Researcher: The target is a YlxR domain-containing protein from Pseudodesulfovibrio, possibly just one domain of it, and the binder is a nanobody.

Target sequence: MGGKGHQPERMCVVCRERFPKGELMRYVLPEETDGPDASPVPDPAMNRPGRGYYVCGQARCGERFPKMIVGLMKKRAR

Starting nanobody: QVQLVESGGALVQPGGSLRLSCAASGFTSDYYKMSWYRQAPGKEREWVAAIFSVEGFTSYEDSVKGRFTISRDDARNTVYLQMNSLKPEDTAVYYCARLDAIGLFLTKYWGQGTQVTVSS

Predicted structure:
Amino acid sequence: MGGKGHQPERMCVVCRERFPKGELMRYVLPEETDGPDASPVPDPAMNRPGRGYYVCGQARCGERFPKMIVGLMKKRAR
Amino acid sequence: QVQLVESGGALVQPGGSLRLSCAASGFTSDYYKMSWYRQAPGKEREWVAAIFSVEGFTSYEDSVKGRFTISRDDARNTVYLQMNSLKPEDTAVYYCARLDAIGLFLTKYWGQGTQVTVSS
Repeated sequence: MGGKGHQPERMCVVCRERFPKGELMRYVLPEETDGPDASPVPDPAMNRPGRGYYVCGQARCGERFPKMIVGLMKKRAR
Repeated sequence: QVQLVESGGALVQPGGSLRLSCAASGFTSDYYKMSWYRQAPGKEREWVAAIFSVEGFTSYEDSVKGRFTISRDDARNTVYLQMNSLKPEDTAVYYCARLDAIGLFLTKYWGQGTQVTVSS
């Protein structure tokens, strides 16, 4: 970008492509103390504390995201 | 049944202003983002602006920043795009989109579009 500021971008966890944050939904992982059945929480305002992942609105990413994020949670729970 | 309906597209002269509306109905999730996209003839659809469901934070594509303002009216379930200082390159079909989250299930919904033409 020739000297202008860029819109903040983040990577979609599923497709690994970068998008303006406005195109993405952030999900925040639960804390370990929230118990084994806690689920990631959508964070459309992007203001919840904690570790977050971004997912884009492409249909293939929405279809794949639930399984992927559950897998990421299980890797944390060792 | 969920629906997004855009309105307000028109023919305007360069330098003019126009306000687009996007009425949403049938949605039940409190976790969503509303966006405007646009597509000029022969070009790929591009993101223009977004407003978040909580606290009303906004973001804009660089070429419209300072000229366009996205806002919402929660009582009417409607999102607006105020477009000022319009240029011929703003000519496009403008689409309202909603990125909706119910638990881990993320769905993107689109309106049918409204034509904006900026011409001398």

Where do they meet?

Modeller: The site spans the target's strand and helix residues from Pro20 to Tyr27, a loop around Pro42 and Pro44, the stretch from Val55 to Gly57, and a helix bearing Pro66 and Ile69. Numbering is sequential along each chain and follows no antibody scheme. All the structures and changes in binding are predictions, not measurements.

Researcher: What does Leu104Asp do in the binder's CDR3?

Modeller: Predicted affinity decreases sharply. Leu104 nestles among the target's Tyr27, Pro40, Pro66 and Ile69, whereas the aspartate variant cannot be placed reliably. Burying a charge in that largely nonpolar patch is probably costly.

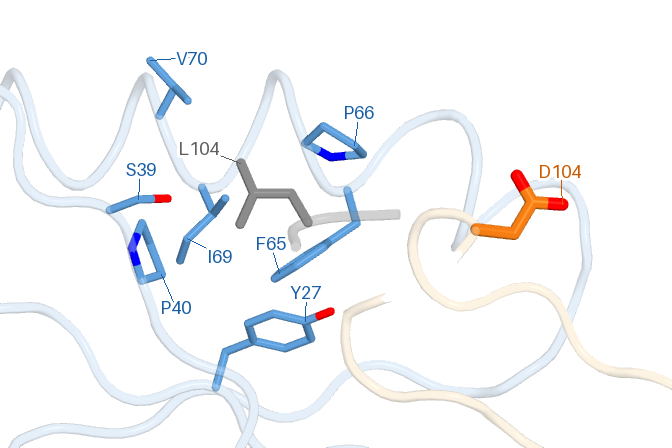
Leu104Asp is laid onto the incumbent's pose, with the old side chain gray, the new one orange, and target residues including Tyr27, Pro40, Pro66 and Ile69 blue. Throughout, dashed lines are the polar contacts of just the one model drawn; the text goes by what most predictions agree on, which may be fewer bonds.

Researcher: And Leu99Tyr, in the same loop?

Modeller: It brings a large decrease in predicted affinity. Leu99 rests against the target's Leu24 and Met25, and with tyrosine no dependable binding arrangement emerges. The spot may need leucine's particular size and shape.

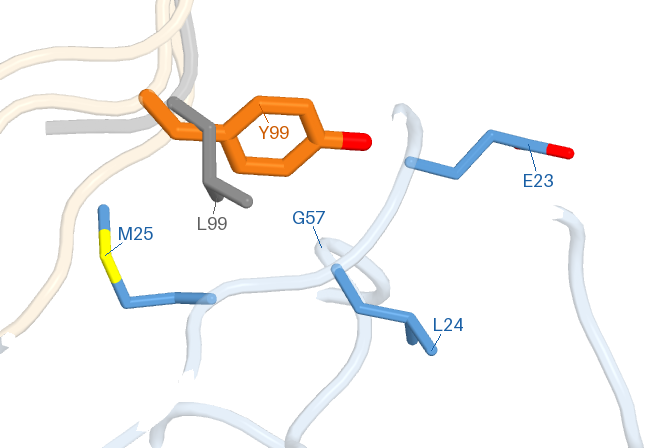
Leu99Tyr is overlaid on the incumbent's pose beside target Leu24 and Met25.

Researcher: How does Lys33Arg fare in CDR1?

Modeller: Predicted affinity decreases. Lysine hydrogen-bonds to the target backbone at Lys21 and Leu24 and touches Leu24 and Pro44. Arginine keeps only the Leu24 bond and leans on Gly22. Binder Ala101 gains contact with target Met25, but binder Leu99 loses Leu24. Positive charge alone seems insufficient without lysine's geometry.

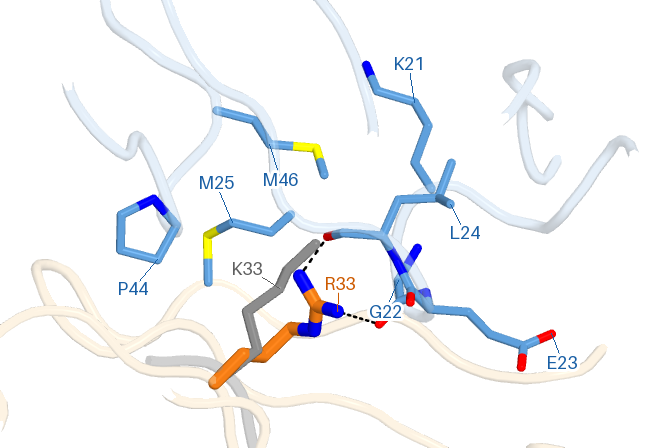
Lys33Arg appears with target Lys21, Gly22, Leu24 and Pro44.

Researcher: What about Tyr31Trp, also in CDR1?

Modeller: Predicted affinity decreases greatly. Tyr31 lies against the target's Pro42 and Pro44, while the tryptophan variant has no trustworthy placement. Aromatic rings often suit prolines, but this larger one may not fit.

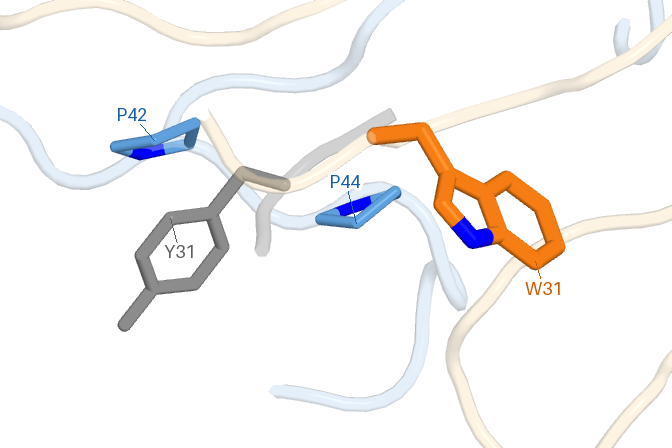
Tyr31Trp is superimposed on the incumbent's pose near target Pro42 and Pro44.

Researcher: What happens with Ser35Thr, at the end of CDR1?

Modeller: The mutation decreases predicted affinity. Either residue only grazes target Gly22, but with threonine the binder's Trp47 and Ala50 lose their packing on that glycine. The added methyl group may disturb these neighbours.

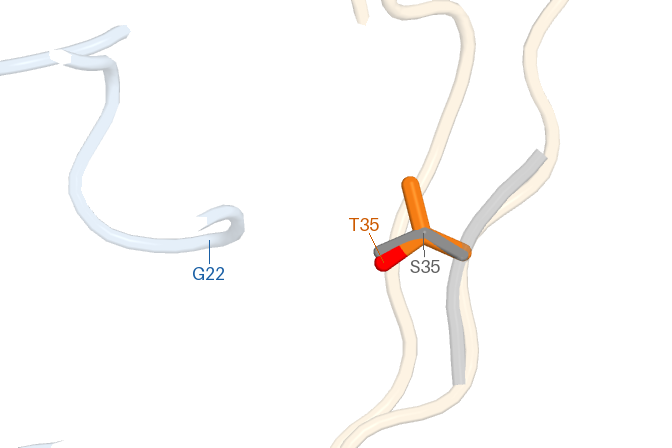
Ser35Thr is shown beside target Gly22.

Researcher: And Tyr32Ile, within that loop?

Modeller: There is a steep decrease in predicted affinity. Tyr32 only brushes the target's Met25 and Pro44, yet isoleucine leaves the binding mode uncertain. Those light contacts don't explain the loss; perhaps the ring supports the binder's own loops.

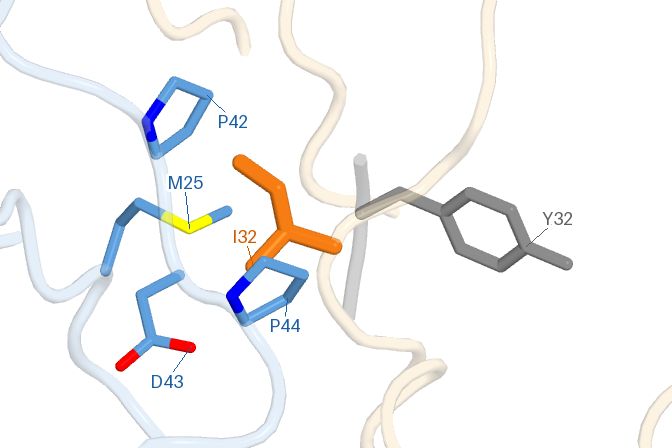
Tyr32Ile is laid onto the incumbent's pose near target Met25 and Pro44.

Researcher: Back in CDR3, what comes of Gly103Pro?

Modeller: Predicted affinity decreases heavily. The Gly103 backbone hydrogen-bonds to target Tyr27, and the proline variant yields no convincing complex. Proline lacks an amide hydrogen and restricts the backbone, either of which could disrupt that bond.

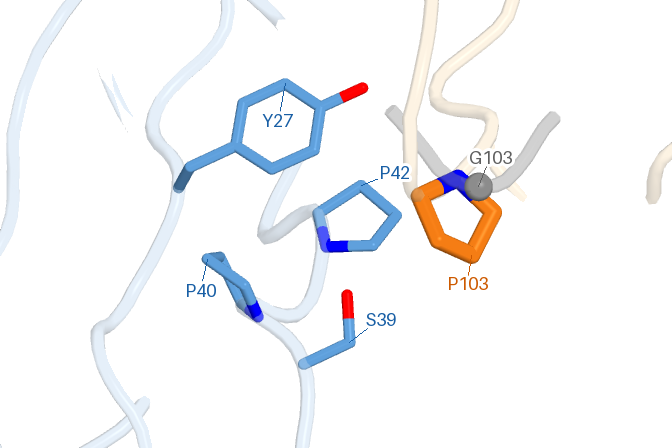
Gly103Pro is overlaid on the incumbent's pose by target Tyr27, Pro40 and Pro42.

Researcher: How does Leu104Tyr compare with the incumbent?

Modeller: It shows a large decrease in predicted affinity. Leucine's fit among target Tyr27, Pro40, Pro66 and Ile69 gives way to an unreliable placement. Taken with aspartate, this suggests the patch prefers a medium-sized aliphatic side chain.

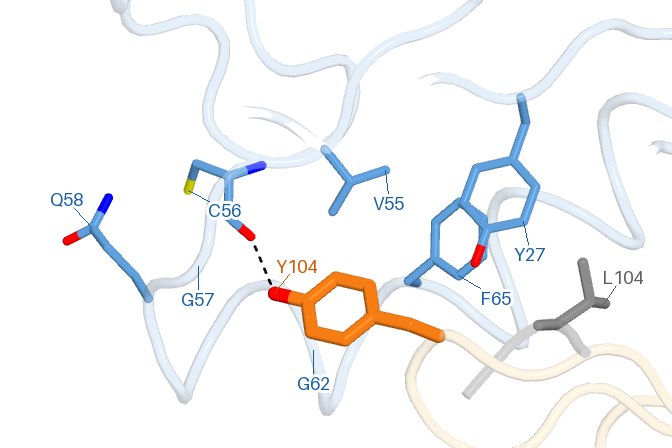
Leu104Tyr is drawn with target Tyr27, Val55, Gly57 and Phe65.

Researcher: And Leu99Thr?

Modeller: Predicted affinity decreases sharply, so the starting design remains the incumbent. This variant cannot be positioned with confidence. Threonine is probably too short and polar to replace leucine against target Leu24 and Met25, while tyrosine may be too bulky.

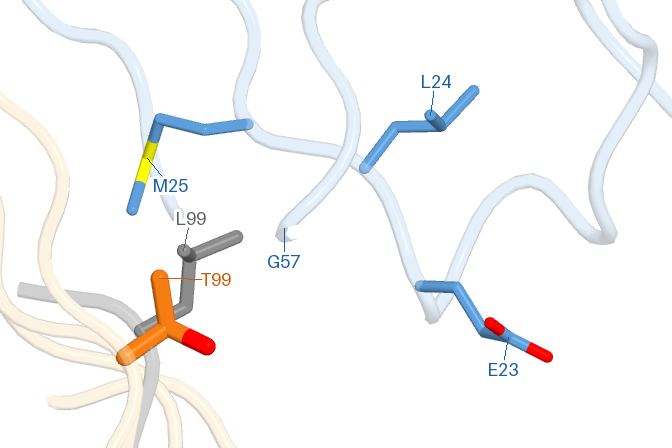
Leu99Thr appears with target Glu23, Leu24, Met25 and Gly57.

Researcher: What does Leu106Val do, further along CDR3?

Modeller: Predicted affinity increases greatly, and this variant becomes the incumbent. Valine keeps leucine's contacts with target Met25 and Val55 and adds Tyr27, while binder Ala101 now reaches Met25. The shorter, branched side chain may let CDR3 settle more snugly onto the target's strands.

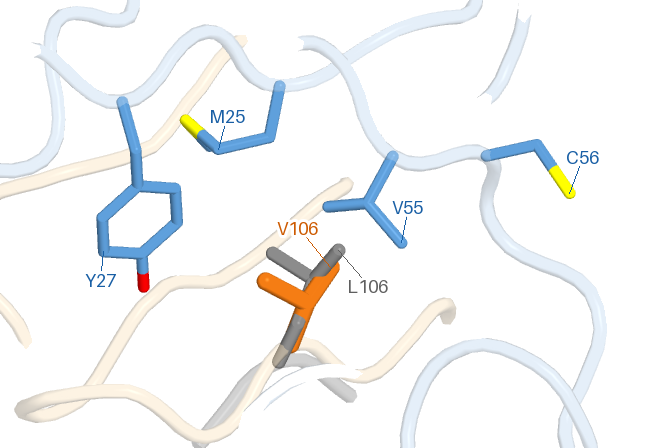
Leu106Val is shown against target Met25, Tyr27 and Val55.

Researcher: With Val106 in place, what does Leu104Tyr do?

Modeller: It greatly decreases predicted affinity. Here the complex can be modelled: tyrosine retains target Pro40, Pro66 and Ile69 and reaches Val70, but loses Tyr27. The ring seems to fit this patch poorly in either background, and Leu104 stays.

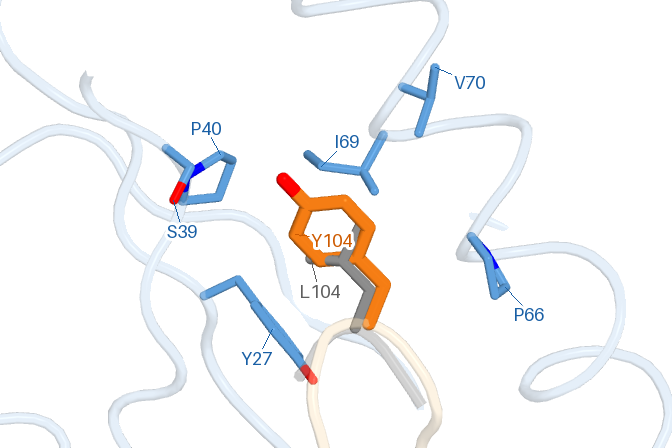
Leu104Tyr is drawn among target Tyr27, Pro40, Pro66, Ile69 and Val70.

Researcher: What about Asp100Tyr in CDR3?

Modeller: Predicted affinity decreases. Both side chains make only glancing contact with target Met25, and binder Lys33 gains packing on target Gly22. The contacts don't account for this result.

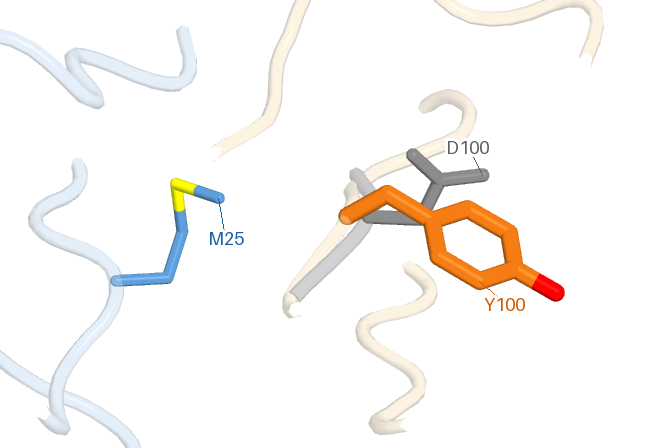
Asp100Tyr appears beside target Met25.

Researcher: How does Phe52Ile fare in CDR2?

Modeller: Predicted affinity is essentially unchanged, so the incumbent stands. Its Phe52 touches target Gly22 and Ala45, whereas isoleucine touches Pro44 and Ala45, and the backbone of binder Tyr60 gains a hydrogen bond to target Gln7. The aromatic ring appears dispensable.

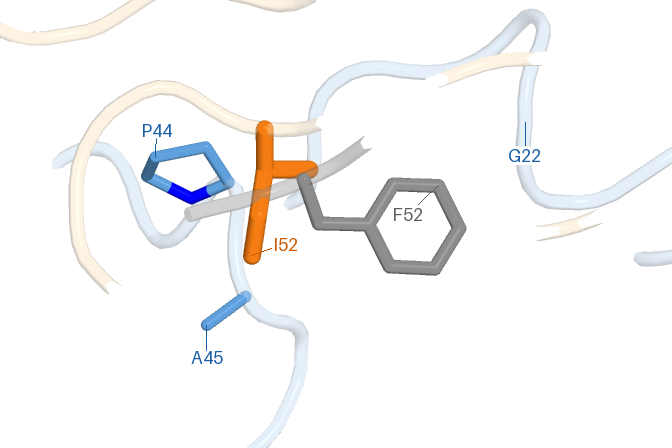
Phe52Ile is shown with target Gly22, Pro44 and Ala45.

Researcher: And Phe52Asp at the same position?

Modeller: Predicted affinity increases, and Asp52 joins Val106 in the incumbent. Like isoleucine, aspartate trades target Gly22 for Pro44 and keeps Ala45. In addition, binder Val54 now meets Pro44 and binder Glu55 meets Ala45. A small polar residue may let more of CDR2 approach this loop; no salt bridge from Asp52 is predicted.

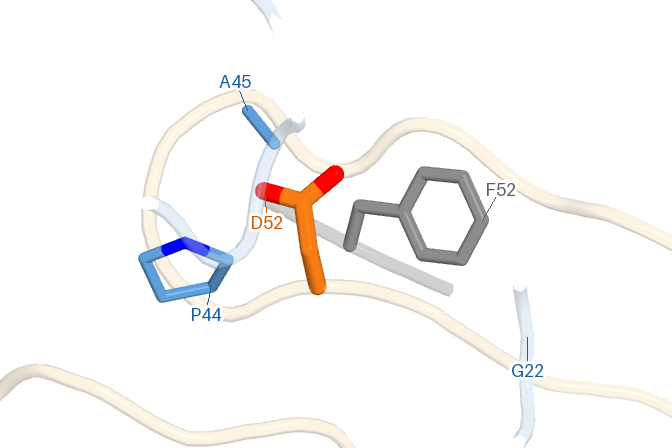
Phe52Asp is drawn beside target Gly22, Pro44 and Ala45.

Researcher: What happens with Tyr31Asp in CDR1?

Modeller: Predicted affinity holds about level, and Tyr31 is kept. Aspartate touches target Pro42 and Pro44 just as tyrosine does. The position seems to tolerate shrinking better than enlargement, although the tryptophan result comes from the starting background.

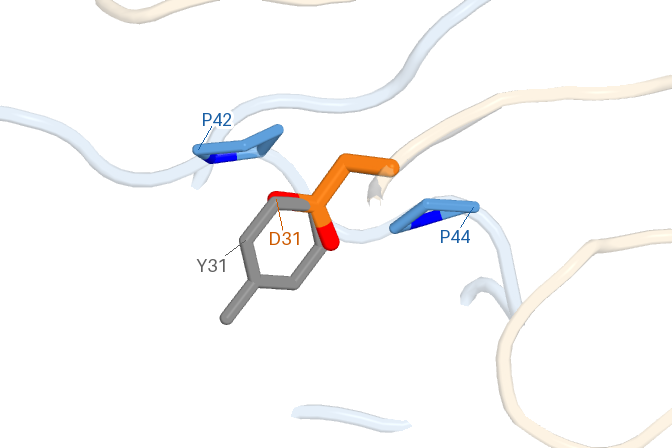
Tyr31Asp appears against target Pro42 and Pro44.

Researcher: And Ala101Phe in CDR3?

Modeller: The result is a large decrease in predicted affinity. Alanine contacts target Met25 and Pro42. Phenylalanine keeps Met25 but exchanges Pro42 for Tyr27, and binder Val106 loses its contact with Met25. The ring probably crowds a closely fitted surface.

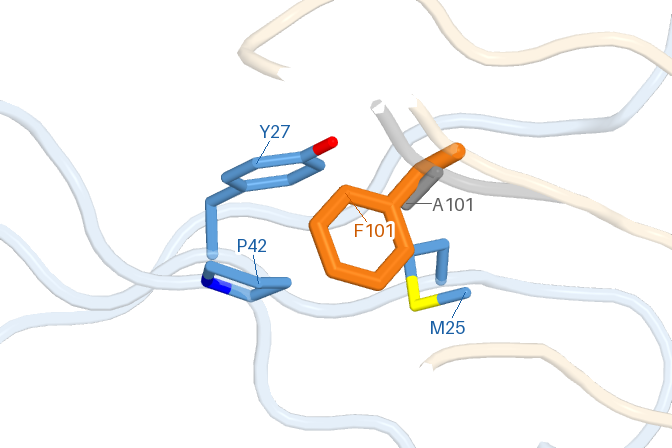
Ala101Phe is shown among target Met25, Tyr27 and Pro42.

Researcher: Which design ranks highest overall?

Modeller: The one carrying Leu106Val and Phe52Asp. Its predicted affinity is far above the starting design's, and its interface is modelled with confidence.

Its sequence is: QVQLVESGGALVQPGGSLRLSCAASGFTSDYYKMSWYRQAPGKEREWVAAIDSVEGFTSYEDSVKGRFTISRDDARNTVYLQMNSLKPEDTAVYYCARLDAIGLFVTKYWGQGTQVTVSS

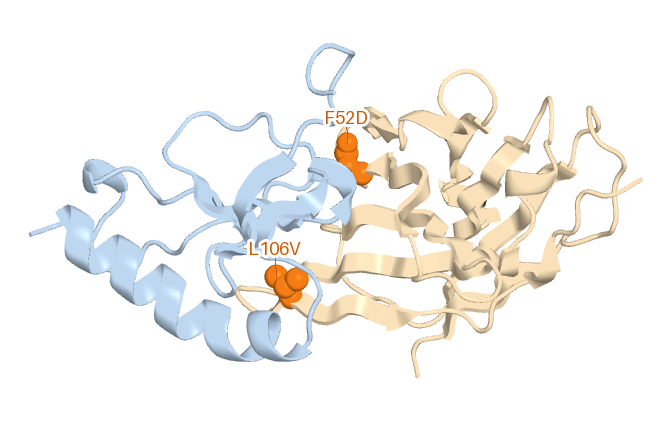
The whole complex shows the target in pale blue and the binder in pale orange, with the Leu106Val and Phe52Asp side chains as orange spheres.

Researcher: So what does this target want from a binder?

Modeller: The predictions favor a closely fitted, nonpolar CDR3. That means leucine at 99 against target Leu24 and Met25, a small alanine at 101, and leucine at 104 among target Tyr27, Pro40, Pro66 and Ile69. Valine is preferred to leucine at 106, over target Met25, Tyr27 and Val55, while glycine at 103 supplies a backbone hydrogen bond to Tyr27.

Elsewhere they favor lysine at 33, bonding to the target backbone, and aspartate at 52, with CDR2 lying along target Pro44 and Ala45. Position 31 accepts tyrosine or aspartate. The binder's framework also takes part, with Tyr37 hydrogen-bonding to target Glu23 and Trp47 covering Pro20, Gly22 and Glu23, though no variant tests either.

They disfavor extra bulk at binder positions 31, 99, 101 and 104, short polar replacements for Leu99 or Leu104, arginine at 33 and proline at 103. They also favor keeping Tyr32, Ser35 and Asp100, where the mutations tried decrease predicted affinity even though these residues scarcely meet the target.